Biochemist: The target is the ATP-cone domain of the transcriptional repressor NrdR from Thiobacillus denitrificans: PQIVKTNGTREDFSETKLREGFRRALHKRPVSTELVDAAVDRIRQRLLTLGEREVPAREVGELVMTELKKLDKIAYIRFASVYKSFKDPDD

The starting nanobody, numbered sequentially along its chain, is: EVQLVESGGGLVQPGGSLTLSCAASGFTLRDSINAWYRQAPGKKRELVAFIFFGFIPEYMDSVKGRFTISRDNAKNSVYLQMNSLRAEDTAVYYCAAAPYATGRISWGQGTLVTVSS

A model of the two together, with the target as the first chain:
């Protein structure tokens, strides 16, 4: 039902890919399967509420980062730190 | 043990296209944030694009609509499709990966892209 558009291309939205991504990002963090499943479901419902056939990948990414912060602030801070290091890899 | 190897760089005219490839060994790219950086002579290295969860990319503003990052999990490779190339895209392009579990960035050796008439 949902179509995720990545940089001008179309991809089917995959709850499985999203769930696996959270599990990998939360590796060794104290976050239950139930909490991850709830986060994936909230993203899915948010996308359905938008009512659009195509959703930009950037919007999906923002929802992911919001949910990650709710699930585990340490994992979120790690992503934010890596993101900053990517944008400004000083000598 | 852990290696990232870039290929596909070269000389291309303005408006042309190139596809850069980065093959990983010693680790699995899908367990990582995958990125491309570039460094032009006399400038600091800058992020061009990254992708995570296999389908969530982000691009620097100057390359949006022209560059596409993608990943092939079966080949353990990440790609940068570069279209509508401009002289200011001339740089050494580096593949980078940071595992979700550690956040520590690994770098390739780089591949040169020259956009010139």
């Amino acid at each position: 039902p949902q179509i995720v558009k990545t940089n001008g291309t179309r991809e089917d939205f995959s709850e499985t890919k999203l769930r696996e991504g959270f599990r990998r990002a939360l590796h060794k963090r104290p976050v239950s399967t139930e909490l991850v499943d709830a986060a994936v479901d909230r993203i899915r419902q948010r996308l359905l509420t938008l009512g659009e056939r195509e959703v930009p990948a950037r919007e999906v990414g923002e929802l992911v980062m919001t949910e990650l912060k709710k699930l585990d602030k340490i994992a979120y801070i790690r992503f934010a730190s890596v993101y900053k290091s990517f944008k400004d890899p000083d000598d | 043990e852990v290696q990232l190897v870039e290929s596909g760089g070269g000389l291309v005219q303005p408006g042309g296209s190139l596809t850069l490839s980065c093959a990983a060994s010693g680790f699995t790219l899908r367990d990582s944030i995958n990125a491309w950086y570039r460094q032009a002579p006399g400038k600091k290295r800058e992020l061009v694009a990254f992708i995570f969860f296999g389908f969530i990319p982000e691009y620097m503003d100057s390359v949006k609509g022209r560059f596409t990052i993608s990943r092939d999990n079966a080949k353990n490779s990440v790609y940068l499709q570069m279209n509508s190339l401009r002289a200011e895209d001339t740089a050494v392009y580096y593949c980078a990966a940071a595992p979700y579990a550690t956040g520590r960035i690994s770098w390739g050796q780089g591949t040169l892209v020259t956009v010139s008439s």

Structural biologist: All structures and outcomes here are computed predictions, untested by experiment.

Biochemist: What happens when the binder's tyrosine 59 goes to histidine and tyrosine 100 to phenylalanine?

Structural biologist: Predicted affinity is about the same, so the starting design remains the running best. In CDR2, His59 trades packing against the target's Asn7 for a hydrogen bond to Thr6. In CDR3, Phe100 still meets the target's Arg24 and Phe79, but loses Ala25 and a backbone hydrogen bond to Arg78.

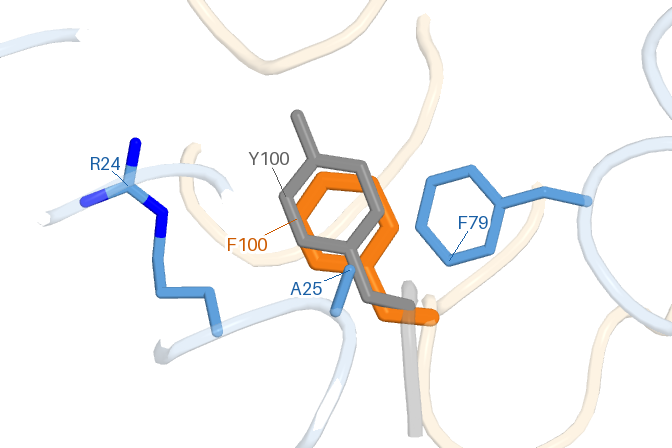
Tyrosine 100 to phenylalanine, with the old side chain gray, the new one orange, and target Arg24, Ala25 and Phe79 blue. The close-ups each come from a single predicted structure, whose polar contacts are dashed; the text goes by what most predictions agree on, which may be fewer bonds.

Biochemist: And glutamate 58 to valine with tyrosine 59 to histidine?

Structural biologist: The pair comes out level in the prediction and is not kept. Val58 gives up CDR2's salt bridge to the target's Arg58, while His59 hydrogen bonds to the target's Thr6. The loss and gain may offset each other, or both may matter little.

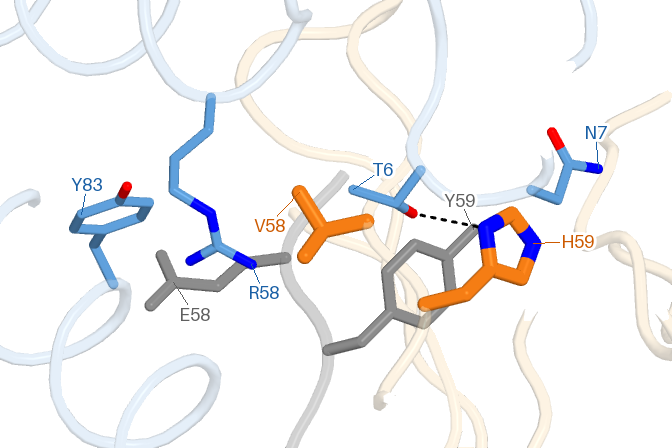
Glutamate 58 to valine and tyrosine 59 to histidine, near target Thr6, Asn7 and Arg58.

Biochemist: What about phenylalanine 52 to valine, also in CDR2?

Structural biologist: Predicted affinity rises, making this the running best. The ring lies against the target's Val64, whereas valine meets Phe79 and Tyr83. The binder's neighbouring Phe53 now reaches that same Phe79, suggesting that a compact hydrophobic residue lets the loop settle against the target's aromatic patch.

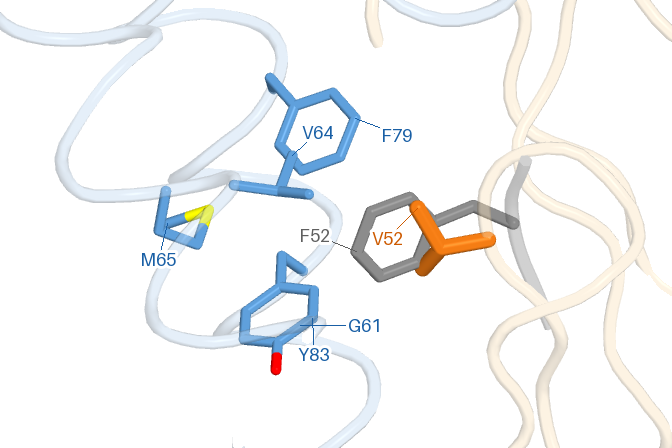
Phenylalanine 52 to valine, with target Val64, Phe79 and Tyr83.

Biochemist: How does aspartate 31 to tyrosine fare in CDR1?

Structural biologist: It is predicted to impair binding, so aspartate stays. Tyrosine packs against the target's Arg24 and hydrogen bonds to it, but the salt bridge is gone. That arginine seems to prefer a negatively charged partner.

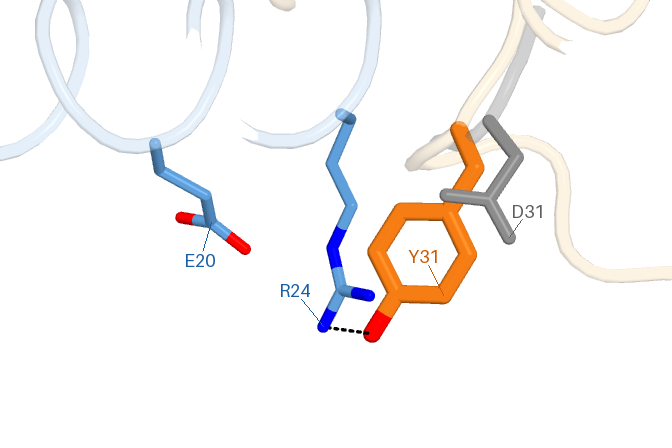
Aspartate 31 to tyrosine, beside target Glu20 and Arg24.

Biochemist: What does tyrosine 59 to histidine do alone?

Structural biologist: Predicted affinity hardly moves, and the running best stands. Tyrosine only grazes the target's Thr6 and Asn7 here, while histidine hydrogen bonds to Asn7. Such a bond may gain little because it replaces bonds to water.

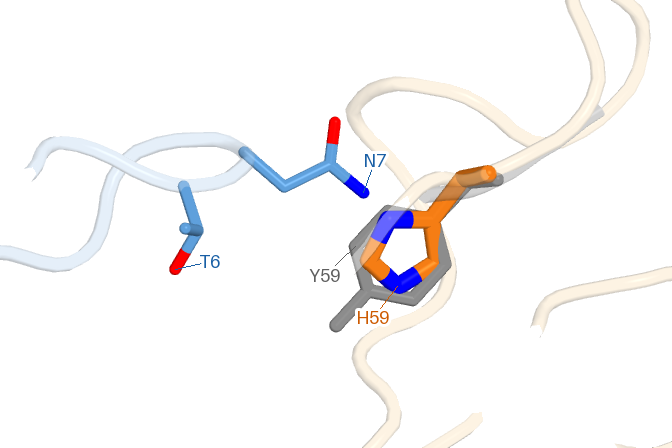
Tyrosine 59 to histidine, with target Thr6 and Asn7.

Biochemist: Suppose the substitutions are arginine 30 to alanine and alanine 98 to glycine?

Structural biologist: That candidate comes out ahead in the prediction, and both are carried forward. In CDR1, Ala30 forfeits a salt bridge to the target's Glu20, but still touches Arg24 without placing a positive charge beside it. In CDR3, Gly98 keeps only faint contact with the target's Val82. Relief of repulsion is plausible, though neither substitution is isolated.

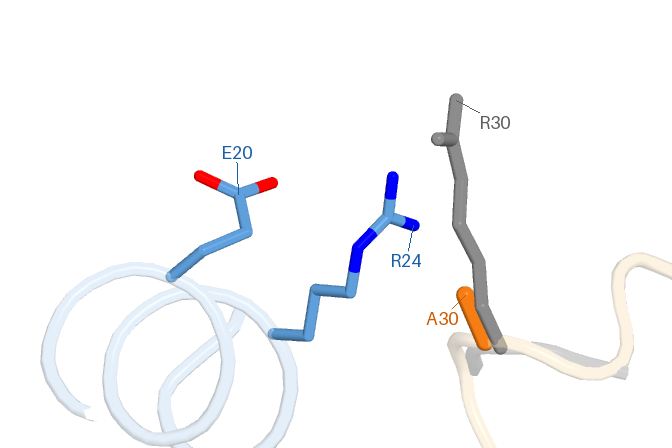
Arginine 30 to alanine, near target Glu20 and Arg24.

Biochemist: And tyrosine 100 to leucine?

Structural biologist: Predicted affinity falls, and tyrosine is retained. Leucine preserves contact with the target's Ala25 and Phe79 but not Arg24. A flat aromatic ring probably offers arginine a better surface than a shorter, branched chain does.

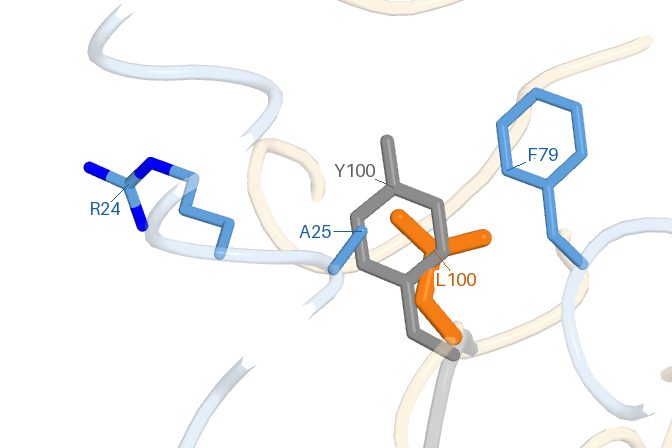
Tyrosine 100 to leucine, with target Arg24, Ala25 and Phe79.

Biochemist: What comes of glycine 98 to phenylalanine?

Structural biologist: It is predicted to be harmless, but brings no gain, so glycine stays. The ring rests on the target's Val82, while the binder's Ile33 and Ala35 lose touch with the target's Phe86. The extra bulk seems merely to redistribute the packing.

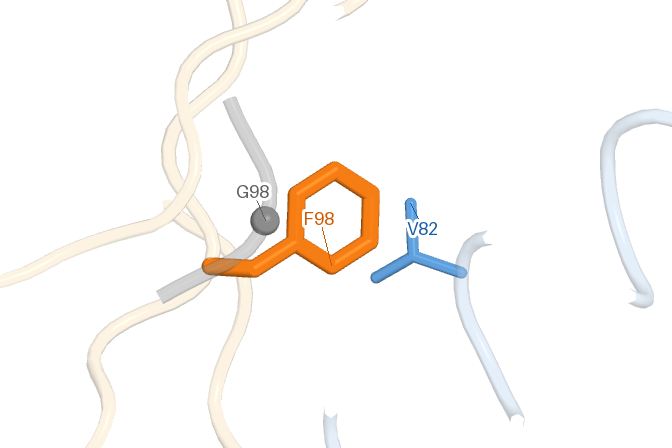
Glycine 98 to phenylalanine, beside target Val82.

Biochemist: How about proline 57 to isoleucine with alanine 101 to serine?

Structural biologist: Predicted affinity is higher, and this becomes the running best. Proline only brushes the target's Ala57, whereas isoleucine packs against Thr6. Nearby in CDR2, Phe55 and Ile56 gain the target's Val60 and Gly61, respectively. In CDR3, residue 101 skims the target's Arg78 either way. The contacts point toward a better seated CDR2, but the credit belongs to the pair.

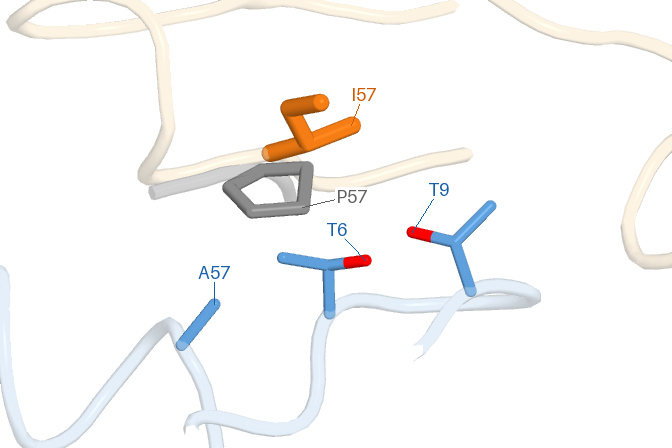
Proline 57 to isoleucine, with target Thr6, Thr9 and Ala57.

Biochemist: What about phenylalanine 50 to tryptophan and glycine 103 to threonine?

Structural biologist: Predicted affinity falls sharply, and neither is kept. In CDR2, Trp50 retains the target's Tyr83 and Phe86 and adds Lys87. In CDR3, Thr103 touches the target's Arg78 and Ser81 but loses glycine's backbone hydrogen bond to Ser81. Crowding at 50 or a restricted backbone at 103 could be responsible.

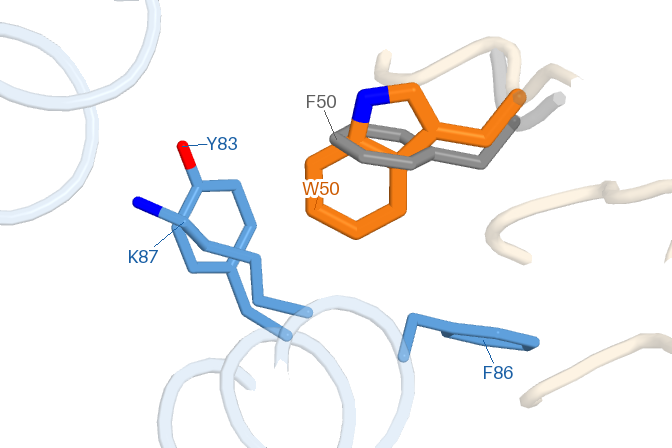
Phenylalanine 50 to tryptophan, with target Tyr83, Phe86 and Lys87.

Biochemist: And threonine 28 to alanine, in CDR1?

Structural biologist: The prediction is essentially unchanged, so the running best stands. Threonine scarcely reaches the target's Arg24, and alanine has no consistent contact, so this position appears peripheral.

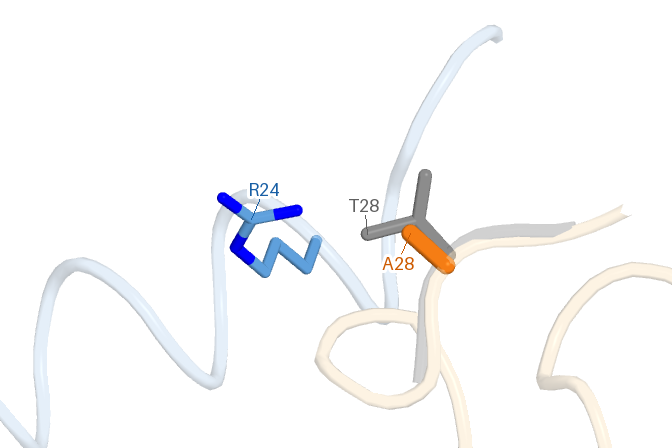
Threonine 28 to alanine, near target Arg24.

Biochemist: How do phenylalanine 55 to isoleucine and arginine 104 to lysine fare?

Structural biologist: Together they are predicted to be harmful and are dropped. Ile55 holds the target's Lys17 and Leu18 but loses Val60. Residue 104, in CDR3, only grazes the target's Val82 in either form. Reduced packing at 55 may contribute, although lysine cannot be cleared.

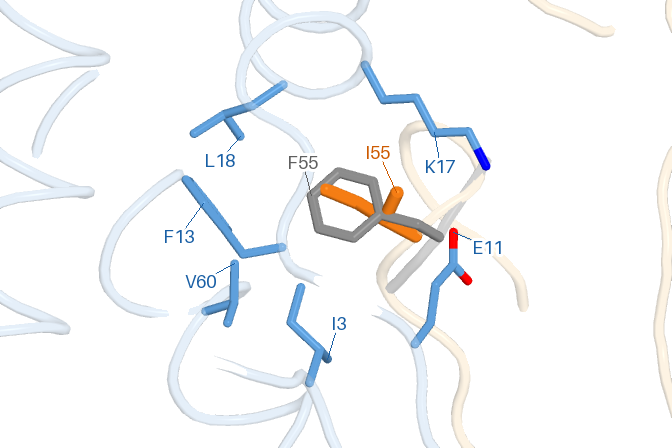
Phenylalanine 55 to isoleucine, with target Lys17, Leu18 and Val60.

Biochemist: What happens with phenylalanine 55 to glutamine plus tyrosine 100 to leucine?

Structural biologist: This candidate comes out far behind in the prediction and is set aside. Gln55 hydrogen bonds to the backbone of the target's Ser14 but leaves the hydrophobic Leu18 and Val60. Leu100 again misses the target's Arg24. Losing both rings probably compounds the cost seen with leucine alone.

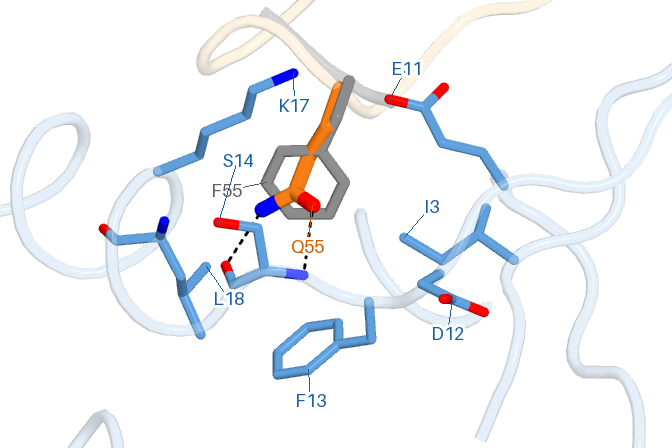
Phenylalanine 55 to glutamine, among target Ile3, Ser14, Lys17 and Leu18.

Biochemist: And isoleucine 105 to tyrosine, in CDR3?

Structural biologist: Predicted affinity is lower, so isoleucine stays. Tyrosine leaves the target's Phe86 to touch Ser85 and hydrogen bond to the backbone of Pro89. The binder's Phe50 loses that same Phe86, suggesting that covering this ring is worth more than the new polar contact.

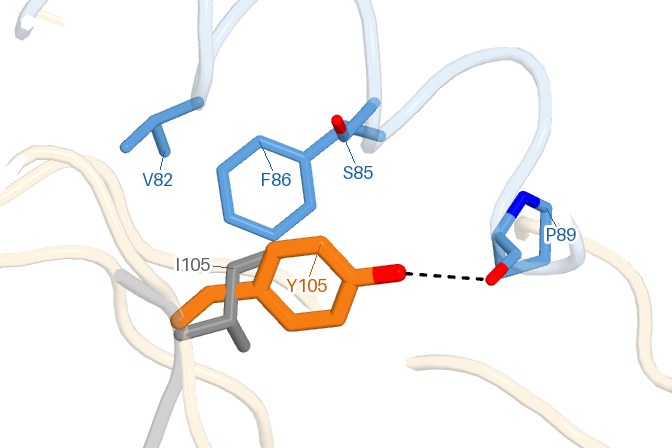
Isoleucine 105 to tyrosine, with target Ser85, Phe86 and Pro89.

Biochemist: What of phenylalanine 53 to tryptophan with phenylalanine 55 to isoleucine?

Structural biologist: They are predicted to impair binding severely, and both phenylalanines remain. Trp53 keeps the target's Leu18, Gly21, Phe22, Val64 and Phe79 but loses Ala25, while Ile55 again loses the target's Val60. The drop exceeds that of the earlier Ile55 candidate, hinting that tryptophan fits poorly among these helices.

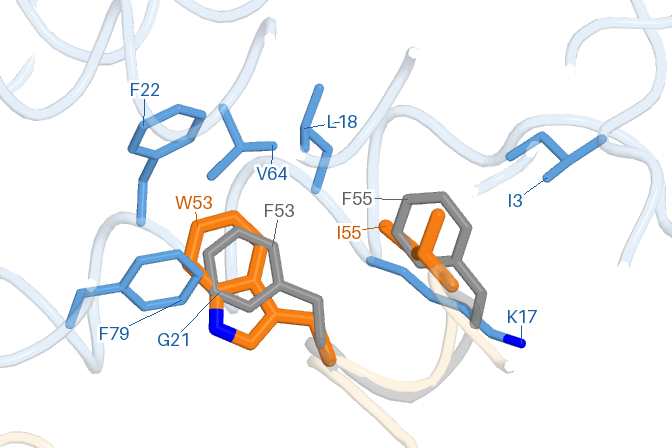
Phenylalanine 53 to tryptophan and phenylalanine 55 to isoleucine, with target Lys17, Leu18, Phe22, Val64 and Phe79.

Biochemist: How about threonine 28 to alanine with tyrosine 100 to phenylalanine?

Structural biologist: Predicted affinity holds steady, and the running best is unchanged. Ala28 again has no lasting contact, while Phe100 preserves packing with the target's Arg24, Ala25 and Phe79. Set beside the leucine result, this suggests that the ring matters more than its hydroxyl.

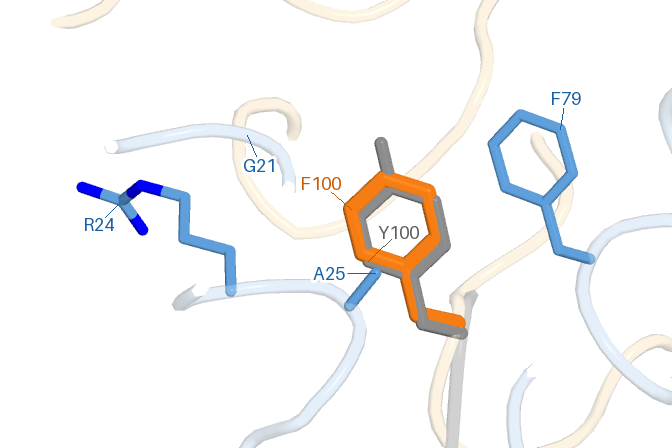
Tyrosine 100 to phenylalanine, with target Gly21, Arg24, Ala25 and Phe79.

Biochemist: And phenylalanine 50 to serine with glycine 103 to histidine?

Structural biologist: The pair comes out behind in the prediction and is discarded. Ser50 gives up packing against the target's Tyr83 and Phe86, and His103 lacks the backbone hydrogen bond to the target's Ser81. Either loss could matter, since these positions again change together.

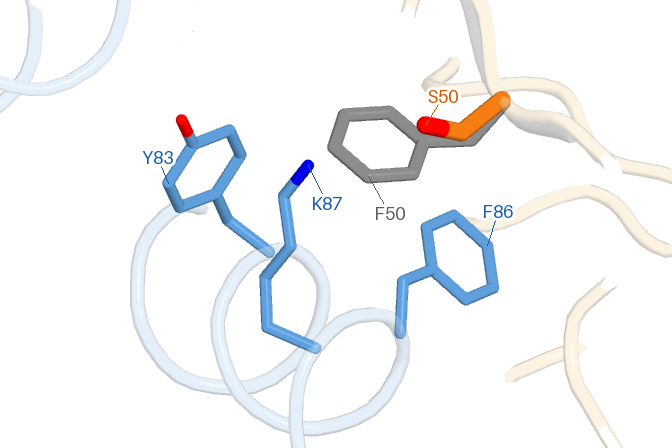
Phenylalanine 50 to serine, near target Tyr83, Phe86 and Lys87.

Biochemist: What follows from phenylalanine 53 to methionine and phenylalanine 55 to glutamate?

Structural biologist: Predicted affinity is much lower, so neither is adopted. Met53 loses the target's Leu18 and Ala25. Glu55 gains hydrogen bonds to the target's Lys5 and Ser14 but loses Val60, and forms no salt bridge with Lys17. A flexible chain and a charge seem poor replacements for rings on this largely hydrophobic surface.

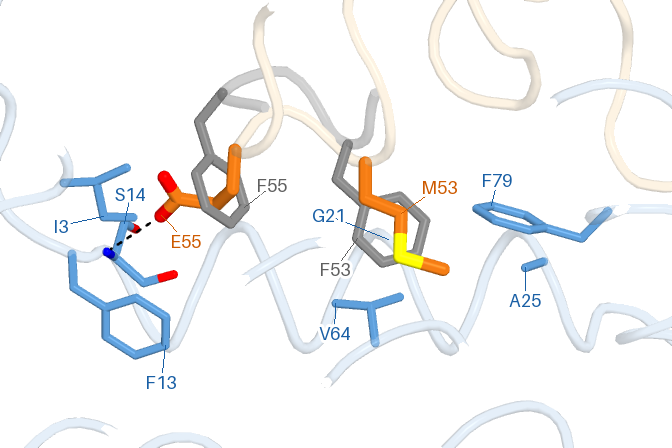
Phenylalanine 53 to methionine and phenylalanine 55 to glutamate, with target Ser14, Gly21, Ala25, Val64 and Phe79.

Biochemist: What about threonine 28 to alanine with phenylalanine 55 to isoleucine?

Structural biologist: Predicted affinity falls slightly, leaving the running best in place. Ala28 sheds a marginal contact with the target's Arg24, and Ile55 once more misses the target's Val60. Since Ala28 alone is predicted to be harmless, the small cost probably comes from isoleucine.

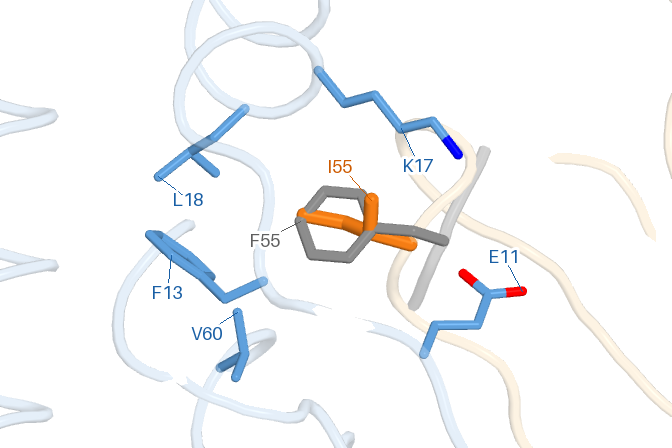
Phenylalanine 55 to isoleucine, beside target Phe13, Lys17, Leu18 and Val60.

Biochemist: Which design is best overall?

Structural biologist: It combines arginine 30 to alanine, phenylalanine 52 to valine, proline 57 to isoleucine, alanine 98 to glycine and alanine 101 to serine. Its predicted affinity is far higher than the starting design's, with moderate confidence in the modelled interface. Its sequence is: EVQLVESGGGLVQPGGSLTLSCAASGFTLADSINAWYRQAPGKKRELVAFIVFGFIIEYMDSVKGRFTISRDNAKNSVYLQMNSLRAEDTAVYYCAAGPYSTGRISWGQGTLVTVSS

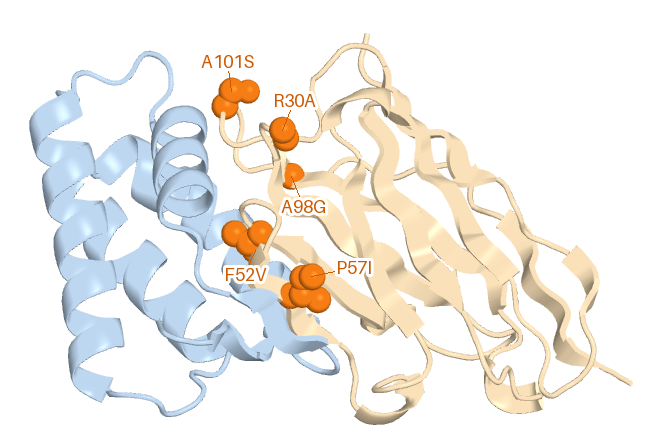
The whole final complex, with the target pale blue, the binder pale orange and side chains differing from the start as orange spheres.

Biochemist: So what does this target want from a binder?

Structural biologist: The predictions favor well-fitted hydrophobic coverage of its helices. In the binder's CDR2, that means a compact valine at 52 against the target's Phe79 and Tyr83, phenylalanine at 53 among Leu18, Phe22 and Val64, and phenylalanine at 55 reaching Val60. The binder's Ile33, Ala35, Tyr37, Phe50 and Ile105 together cover the target's Phe86.

Around the target's Arg24, they favor aspartate at binder position 31 and tyrosine or phenylalanine at 100. Support for the binder's Ala30 with Gly98, Ile57 with Ser101, and keeping Phe50 with Gly103 comes from paired substitutions, so individual roles are less certain. Positions 28, 59 and 98 tolerate the alternatives tried.

On the binder, the predictions argue against removing the charge at 31, leucine at 100, tyrosine at 105, and replacing the phenylalanines at 53 and 55, especially together. Above all, they discourage trading well-fitted hydrophobic packing for extra hydrogen bonds.